Substitutions at the interface of a nanobody with GABARAPL2

A tryptophan on a helix of gamma-aminobutyric acid receptor-associated protein-like 2 (GABARAPL2) marked the site addressed by this nanobody, a largely hydrophobic patch bordered by charged residues. All structures and changes in binding were computational predictions, and none was measured in the laboratory.

Target sequence: MKWMFKEDHSLEHRCVESAKIRAKYPDRVPVIVEKVSGSQIVDIDKRKYLVPSDITVAQFMWIIRKRIQLPSEKAIFLFVDKTVPQSSLTMGQLYEKEKDEDGFLYVAYSGENTFGF

Starting nanobody sequence: QVQLVESGGGLVQAGDSLRVSCAGSGFTSSIYITGWFRQAPGKEREFVASITAGILENYADSVRGRFTISRDNAESMMYLQMNSLKPEDTAVYYCAATSKFSKYYSDPSVYDYWGQGTQVTVSS

Structure prediction before any mutation:
């Protein structure tokens, strides 16, 4: 997947920024949220988030649904490295397991289950 | 112990702007919702605005588009910018916080910590 955050910021800048965040806010994890290319779901207009490390993936998904004003009957799917993360993991656990080399966790969202072609 | 202290209330004219502040002490990363409520004389305390997880802002319909909630994470400060004030906005404004992650951000019973309130009076 092509990440606009990586297109807009050099690797060096991303590494410096994530390290600053982790040092200043040890209880939070830096997360990038972008729509899967070609998905029919509404776009999100903010991509960089400081997420409390002790909320679950399920709770984070609820926050994203509300931020994009997605009706409760519409589906949303979150992916990390093309894999659906376990909803009961904390965001801190997910971050440590799946963070990118630049120190950010990259989360894609879609209205479609891309594994279910 | 979490303590919340509001400031910045006062008397203003209809159409004016006012910013109220909430200074917190003892805040930890486990405070999931912070918000503002208000209470006019003879009325129930009502929801104004909240922030969930530092990410999701919510507003009562009566203030949407006029009020803006914000937070300064570095200084443990929360703000409510109130524009285009109406006499109906007259109330004591309370800052509130909870360590519970809840979808029911507009329910006062969800909040564990409350400030003493600051009076906002809007004259016509």
């Amino acid at each position: 997947m092509k990440w606009m955050f990586k297109e807009d910021h050099s690797l060096e800048h991303r590494c410096v920024e994530s390290a600053k965040i982790r040092a200043k806010y040890p209880d939070r994890v830096p997360v990038i949220v972008e729509k899967v290319s070609g998905s029919q779901i509404v776009d999100i207009d903010k991509r960089k988030y400081l997420v409390p490390s002790d909320i679950t993936v399920a709770q984070f998904m609820w926050i994203i649904r509300k931020r994009i004003q997605l009706p409760s009957e519409k589906a949303i799917f979150l992916f990390v490295d093309k894999t659906v993360p376990q909803s009961s993991l904390t965001m801190g656990q997910l971050y440590e397991k799946e963070k990118d080399e630049d120190g950010f966790l990259y989360v894609a969202y879609s209205g479609e289950n891309t594994f279910g072609f | 112990q979490v303590q919340l202290v509001e400031s910045g209330g006062g008397l203003v004219q209809a159409g004016d702007s006012l910013r109220v502040s909430c200074a917190g002490s003892g805040f930890t990363s486990s405070i999931y919702i912070t918000g503002w409520f208000r209470q006019a004389p003879g009325k129930e305390r009502e929801f104004v605005a909240s922030i969930t997880a530092g990410i999701l802002e919510n507003y009562a319909d009566s203030v949407r588009g006029r009020f803006t909630i914000s937070r300064d994470n570095a200084e443990s400060m929360m703000y409510l910018q109130m524009n285009s004030l109406k006499p109906e906005d007259t109330a004591v404004y309370y800052c509130a916080a909870t360590s519970k992650f809840s979808k029911y951000y507009s329910d006062p019973s969800v909040y564990d910590y409350w400030g003493q309130g600051t009076q906002v009076t809007v004259s016509s």

Residues were numbered sequentially along each chain, without an antibody scheme. The binder's CDR2 and CDR3 loops met around target Trp62 and Ile63, while CDR1 lay near target Asp54. Each candidate was made from and compared with the reference, the best design up to that point.

Candidate 1 combined Ser29Asn and Leu56Phe. Binder Ser29 had no stable contact, whereas Leu56 rested against target Trp62, Lys66 and Arg67. The pair was predicted to impair binding severely and was discarded. No reliable bound structure emerged, so crowding by the new ring remained only a possibility.

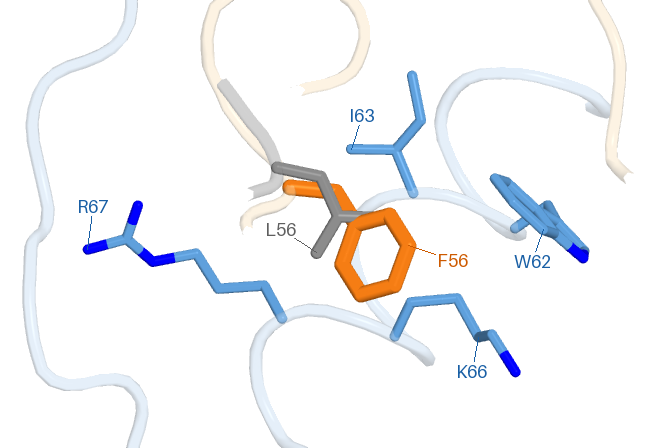
Leu56Phe is shown with the old side chain in gray, the new one in orange and target Trp62, Lys66 and Arg67 in blue. In every panel, a dashed line is a polar contact in that particular model; only those that persist from model to model count as bonds in the text.

Candidate 2 carried Ser30Tyr and Thr52Val, replacing a serine without a steady partner and a threonine that grazed target Trp62. It was predicted to bind more tightly and became the reference. Tyr30 lay against target Arg28 and Pro52, Val52 still only brushed Trp62, and binder Tyr105 gained contact with that tryptophan. Added buried surface may have outweighed the loss of hydrogen bonds to target Asp54 and Arg28, although neither substitution could be credited alone.

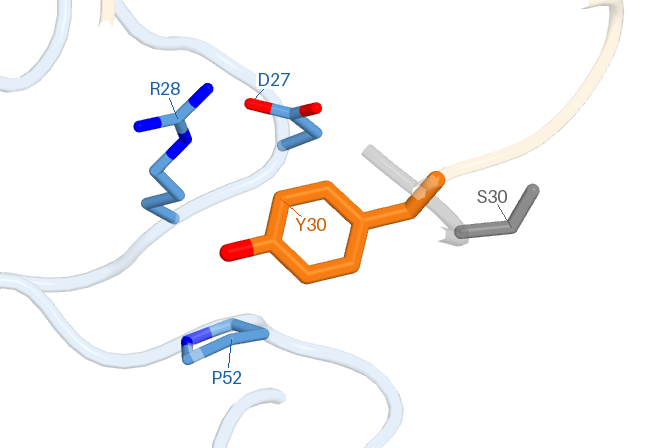
Ser30Tyr is shown beside target Asp27, Arg28 and Pro52.

In candidate 3, Tyr30Met replaced the ring on target Arg28 and Pro52, and Lys103Ser shortened a side chain touching target Trp62. Predicted binding was essentially unchanged, and the reference was kept. Met30 met target Asp27 and Pro52 while Ser103 still reached Trp62, suggesting some tolerance at both positions.

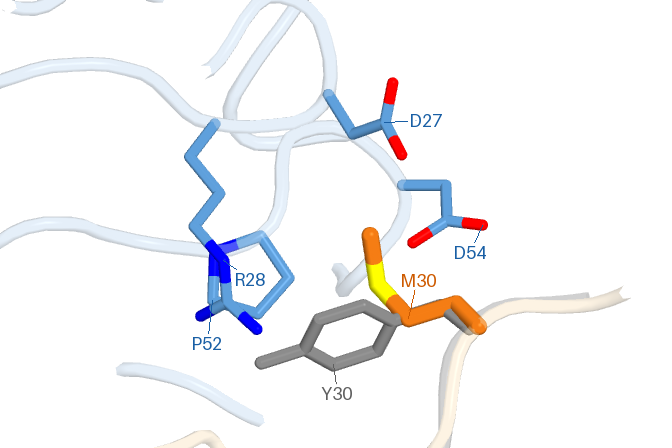
Tyr30Met appears with target Asp27, Arg28 and Pro52.

Candidate 4 introduced Leu56Tyr where the leucine spanned target Trp62, Lys66 and Arg67. The substitution was predicted to diminish binding and was dropped. Tyrosine retained only the Lys66 contact, so a flat ring probably fitted this helix less well than a branched aliphatic chain.

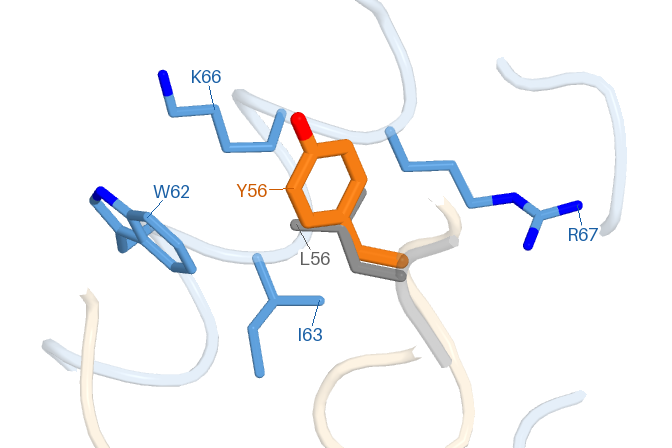
Leu56Tyr is drawn with target Trp62, Lys66 and Arg67.

Candidate 5 paired Tyr32Asn with Phe101Tyr. The original tyrosine touched target Ile55, and the phenylalanine lay on target Gln59, Trp62 and Ile63. Much weaker binding was predicted, and neither change was retained. The complex could not be modelled with confidence, leaving the cause unresolved.

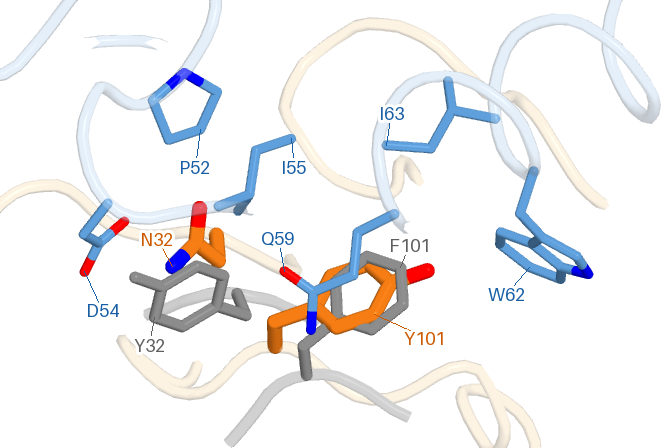
Phe101Tyr and Tyr32Asn are shown near target Ile55, Gln59, Trp62 and Ile63.

Candidate 6 contained Ile55Glu and Phe101Leu. Binder Ile55 nestled among target Tyr49, Val51 and Ile63, with a backbone hydrogen bond to Arg67, while binder Phe101 covered the helix around target Trp62. The candidate was predicted to bind far more weakly and was rejected. Its placement was uncertain, but burying a carboxylate among hydrophobic residues would plausibly be costly.

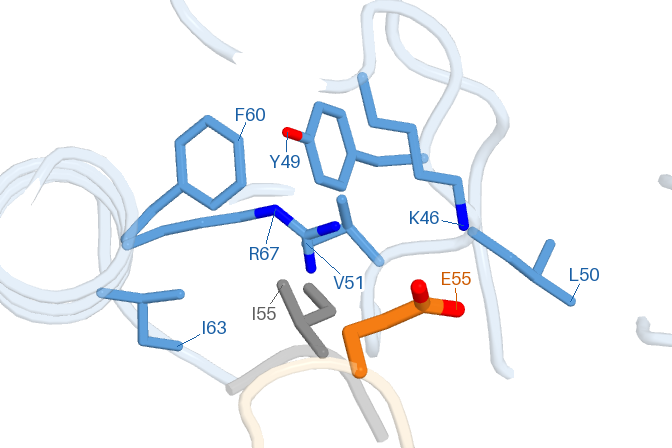
Ile55Glu is overlaid on the earlier design's pose, with target Tyr49, Val51, Ile63 and Arg67.

Candidate 7 made the single substitution Tyr32Arg at the contact with target Ile55. Binding was predicted to stay about the same, so the reference stood. Arg32 touched target Pro52 and formed a salt bridge with Asp54, but also approached target Arg28, where repulsion may have cancelled the benefit.

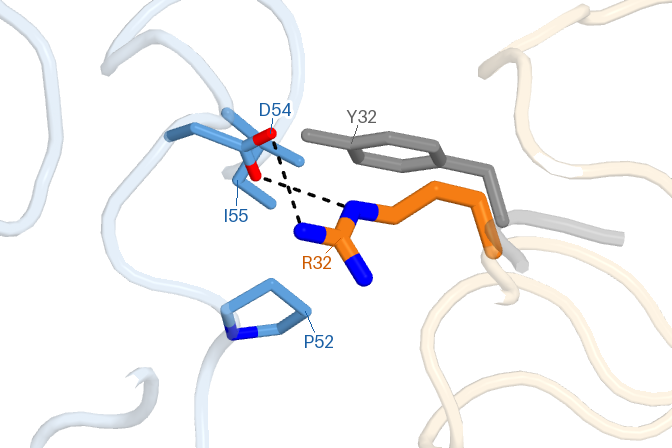
Tyr32Arg appears beside target Pro52, Asp54 and Ile55.

In candidate 8, Ala53Ser altered a residue resting on target Pro52, and Ile55Arg replaced the side chain among target Tyr49, Val51 and Ile63. Together they were predicted to diminish binding sharply and were set aside. No dependable pose was obtained, although a charge at binder position 55 was again a likely liability.

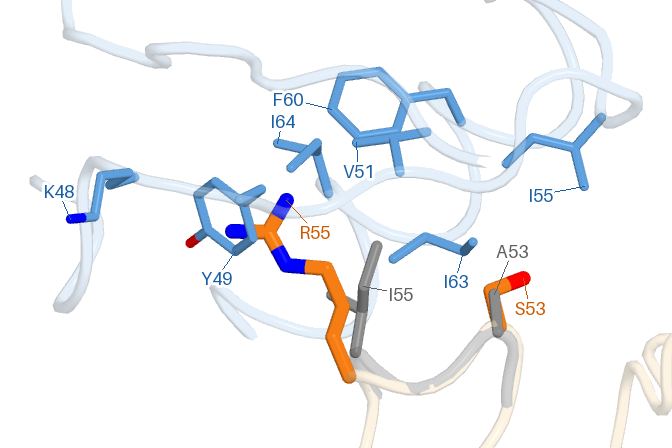
Ile55Arg and Ala53Ser are superimposed on the earlier design's pose, with target Tyr49, Val51, Phe60 and Ile63.

Candidate 9 carried Phe101Ile, exchanging the ring that met target Gln59, Trp62 and Ile63. It was predicted to bind more weakly and was not kept. Isoleucine held Gln59 and Trp62 but missed Ile63, and binder Leu56 and Tyr105 lost touch with Trp62. The phenylalanine's reach appeared to support packing around the tryptophan.

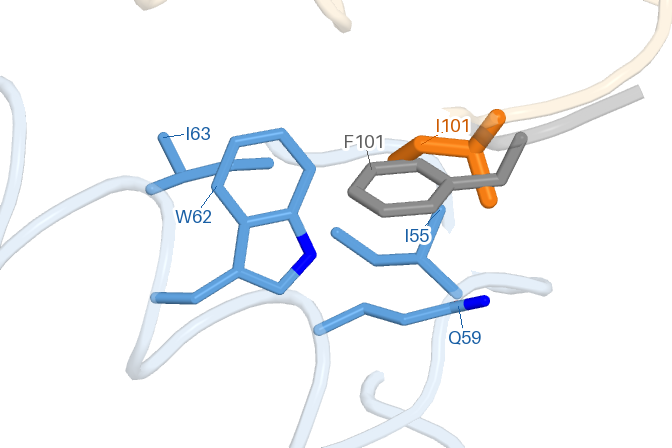
Phe101Ile is shown against target Gln59, Trp62 and Ile63.

Candidate 10 joined Tyr30Ser to Ala53Leu. Both old residues touched target Pro52, and the tyrosine also met Arg28. The combination was predicted to impair binding, leaving the reference in place. Ser30 merely skimmed target Asp27, Leu53 extended from target Pro52 to Ile63, and binder Ile55 lost target Val51. Either the missing ring or displacement by the leucine could have been responsible.

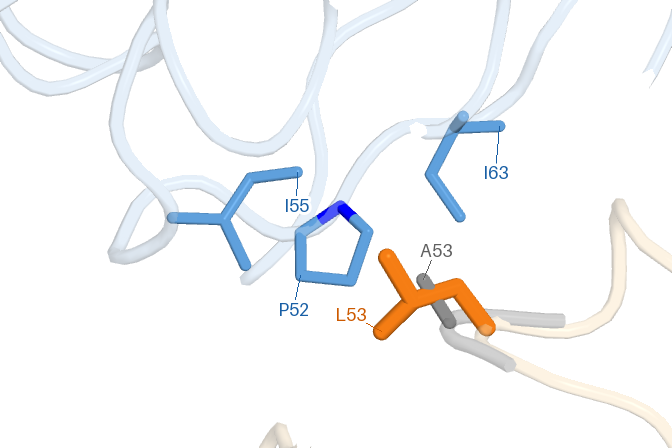
Ala53Leu is drawn with target Pro52, Ile55 and Ile63.

Candidate 11 combined Tyr32Ile, at the contact with target Ile55, and Ile55Val, in the cluster of target Tyr49, Val51 and Ile63. Predicted binding hardly moved, and the pair was not adopted. Val55 lost Val51 but kept the backbone hydrogen bond, while Ile32 touched target Pro52 as well as Ile55. Small gains and losses in packing may have balanced.

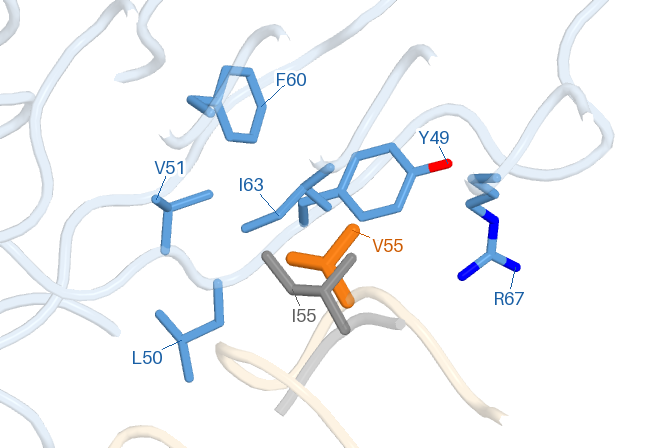
Ile55Val appears among target Tyr49, Val51, Ile63 and Arg67.

Candidate 12 introduced Ile55Met and Phe101Tyr at two residues that shared target Ile63. It was predicted to bind much more weakly and was discarded. Met55 preserved the isoleucine's contacts and added target Phe60, whereas Tyr101 kept target Gln59 but lost Trp62 and Ile63. This hinted at a poorly accommodated hydroxyl, though the tyrosine was never tested alone.

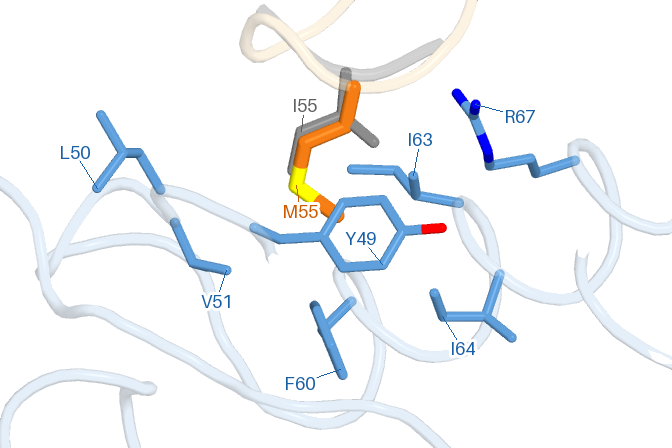
Ile55Met is shown with target Tyr49, Val51, Phe60 and Ile63.

In candidate 13, Tyr32Trp enlarged the ring lying on target Ile55. This was predicted to impair binding greatly, and the reference was retained. Trp32 kept that contact, but binder Phe101 lost target Ile63. The indole may have disturbed neighbouring packing, although the contacts did not fully explain so large an effect.

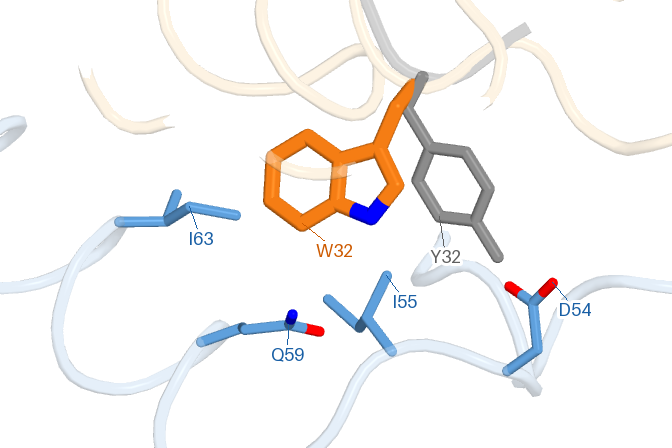
Tyr32Trp is drawn near target Asp54, Ile55, Gln59 and Ile63.

Candidate 14 carried Tyr30Ser and Ala53Gly, trimming two side chains that touched target Pro52. Far weaker binding was predicted, and both were left behind. No trustworthy complex resulted; lost packing on the proline and a more flexible CDR2 were possible causes.

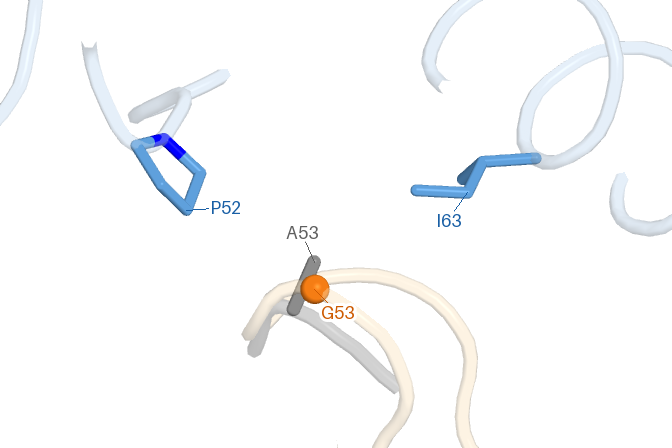
Ala53Gly appears with target Pro52 and Ile63.

Candidate 15 paired Tyr32His with Ala53Trp, at residues touching target Ile55 and Pro52, respectively. The substitutions were predicted to diminish binding drastically and were rejected. The binder could not be placed reliably, perhaps because an indole exceeded the space available to the alanine.

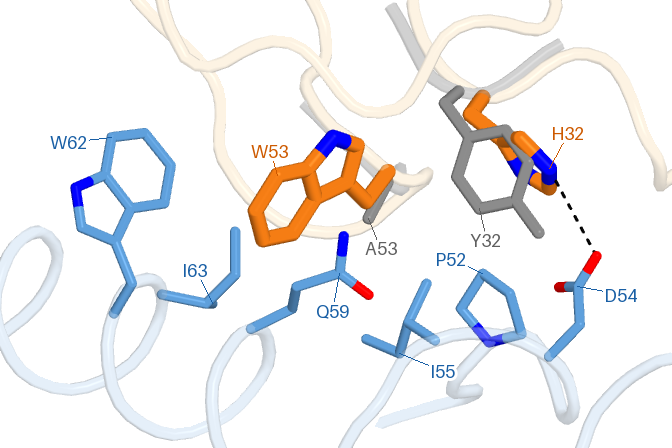
Ala53Trp and Tyr32His are shown with target Pro52, Asp54, Ile55 and Ile63.

Candidate 16 made the substitution Tyr32Lys at the ring resting on target Ile55. It was predicted to boost binding and became the reference. Lys32 kept that contact and formed a salt bridge with target Asp54. Binder Ser29 gained a hydrogen bond to target Asp27 and binder Val52 reached target Ile63, although binder Tyr30 and Asn73 lost target Pro52 and Tyr25, respectively. Unlike arginine, lysine paired with the aspartate without closely approaching target Arg28, which probably explained the difference.

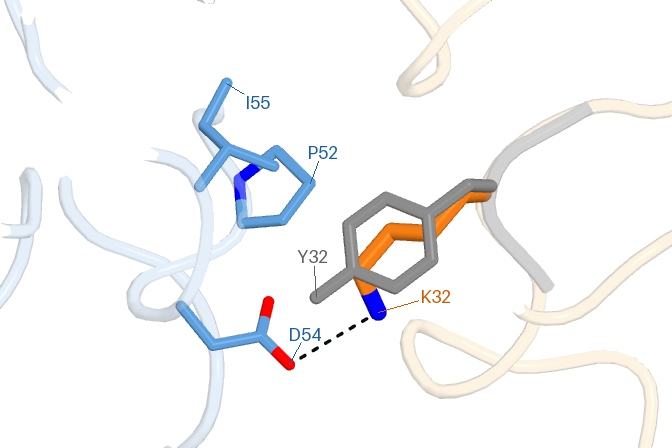
Tyr32Lys is drawn beside target Pro52, Asp54 and Ile55.

Candidate 17 combined Ser29Asp, at the hydrogen bond to target Asp27, with Ala53Asp, on target Pro52. It was predicted to bind far more weakly and was dropped. Asp29 faced the like charge of Asp27, while Asp53 lay against target Pro52 and Ile63 and made a backbone hydrogen bond to Arg28. Repulsion and charge burial may both have contributed.

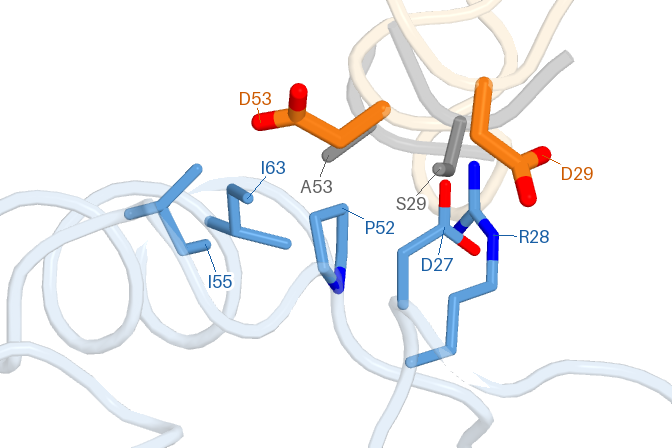
Ala53Asp and Ser29Asp appear with target Asp27, Arg28, Pro52 and Ile63.

The best design overall was candidate 16, which carried Ser30Tyr, Tyr32Lys and Thr52Val and was predicted to bind much more tightly than the starting nanobody, with a confidently modelled interface.

Final nanobody sequence: QVQLVESGGGLVQAGDSLRVSCAGSGFTSYIKITGWFRQAPGKEREFVASIVAGILENYADSVRGRFTISRDNAESMMYLQMNSLKPEDTAVYYCAATSKFSKYYSDPSVYDYWGQGTQVTVSS

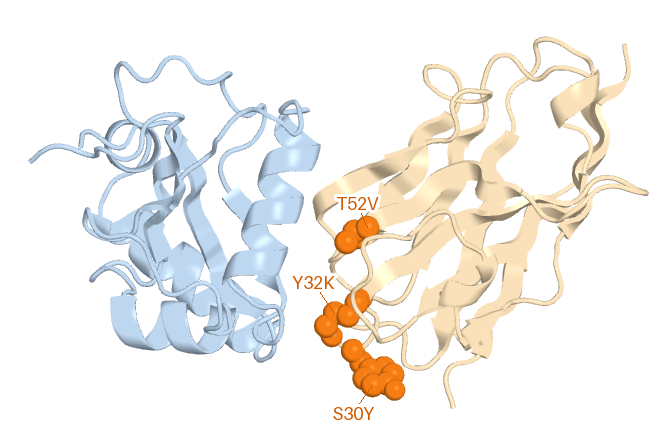
The whole final complex is shown with the target in pale blue, the binder in pale orange and the side chains changed from the start as orange spheres.

Taken together, the predictions favored a hydrophobic core built on three binder positions: an aliphatic residue at 55 against target Tyr49, Val51 and Ile63, leucine at 56 along target Trp62, Lys66 and Arg67, and phenylalanine at 101 across target Gln59, Trp62 and Ile63. Around this core they favored alanine at 53 on target Pro52, lysine at 32 opposite target Asp54, and serine at 29 beside target Asp27, with binder Tyr30 and Val52 supported only as a pair. Single substitutions argued against tryptophan at 32, tyrosine at 56 and isoleucine at 101. Paired substitutions argued, less directly, against either charge at 55, tyrosine at 101, an acid at 29 and replacement of the small alanine at 53.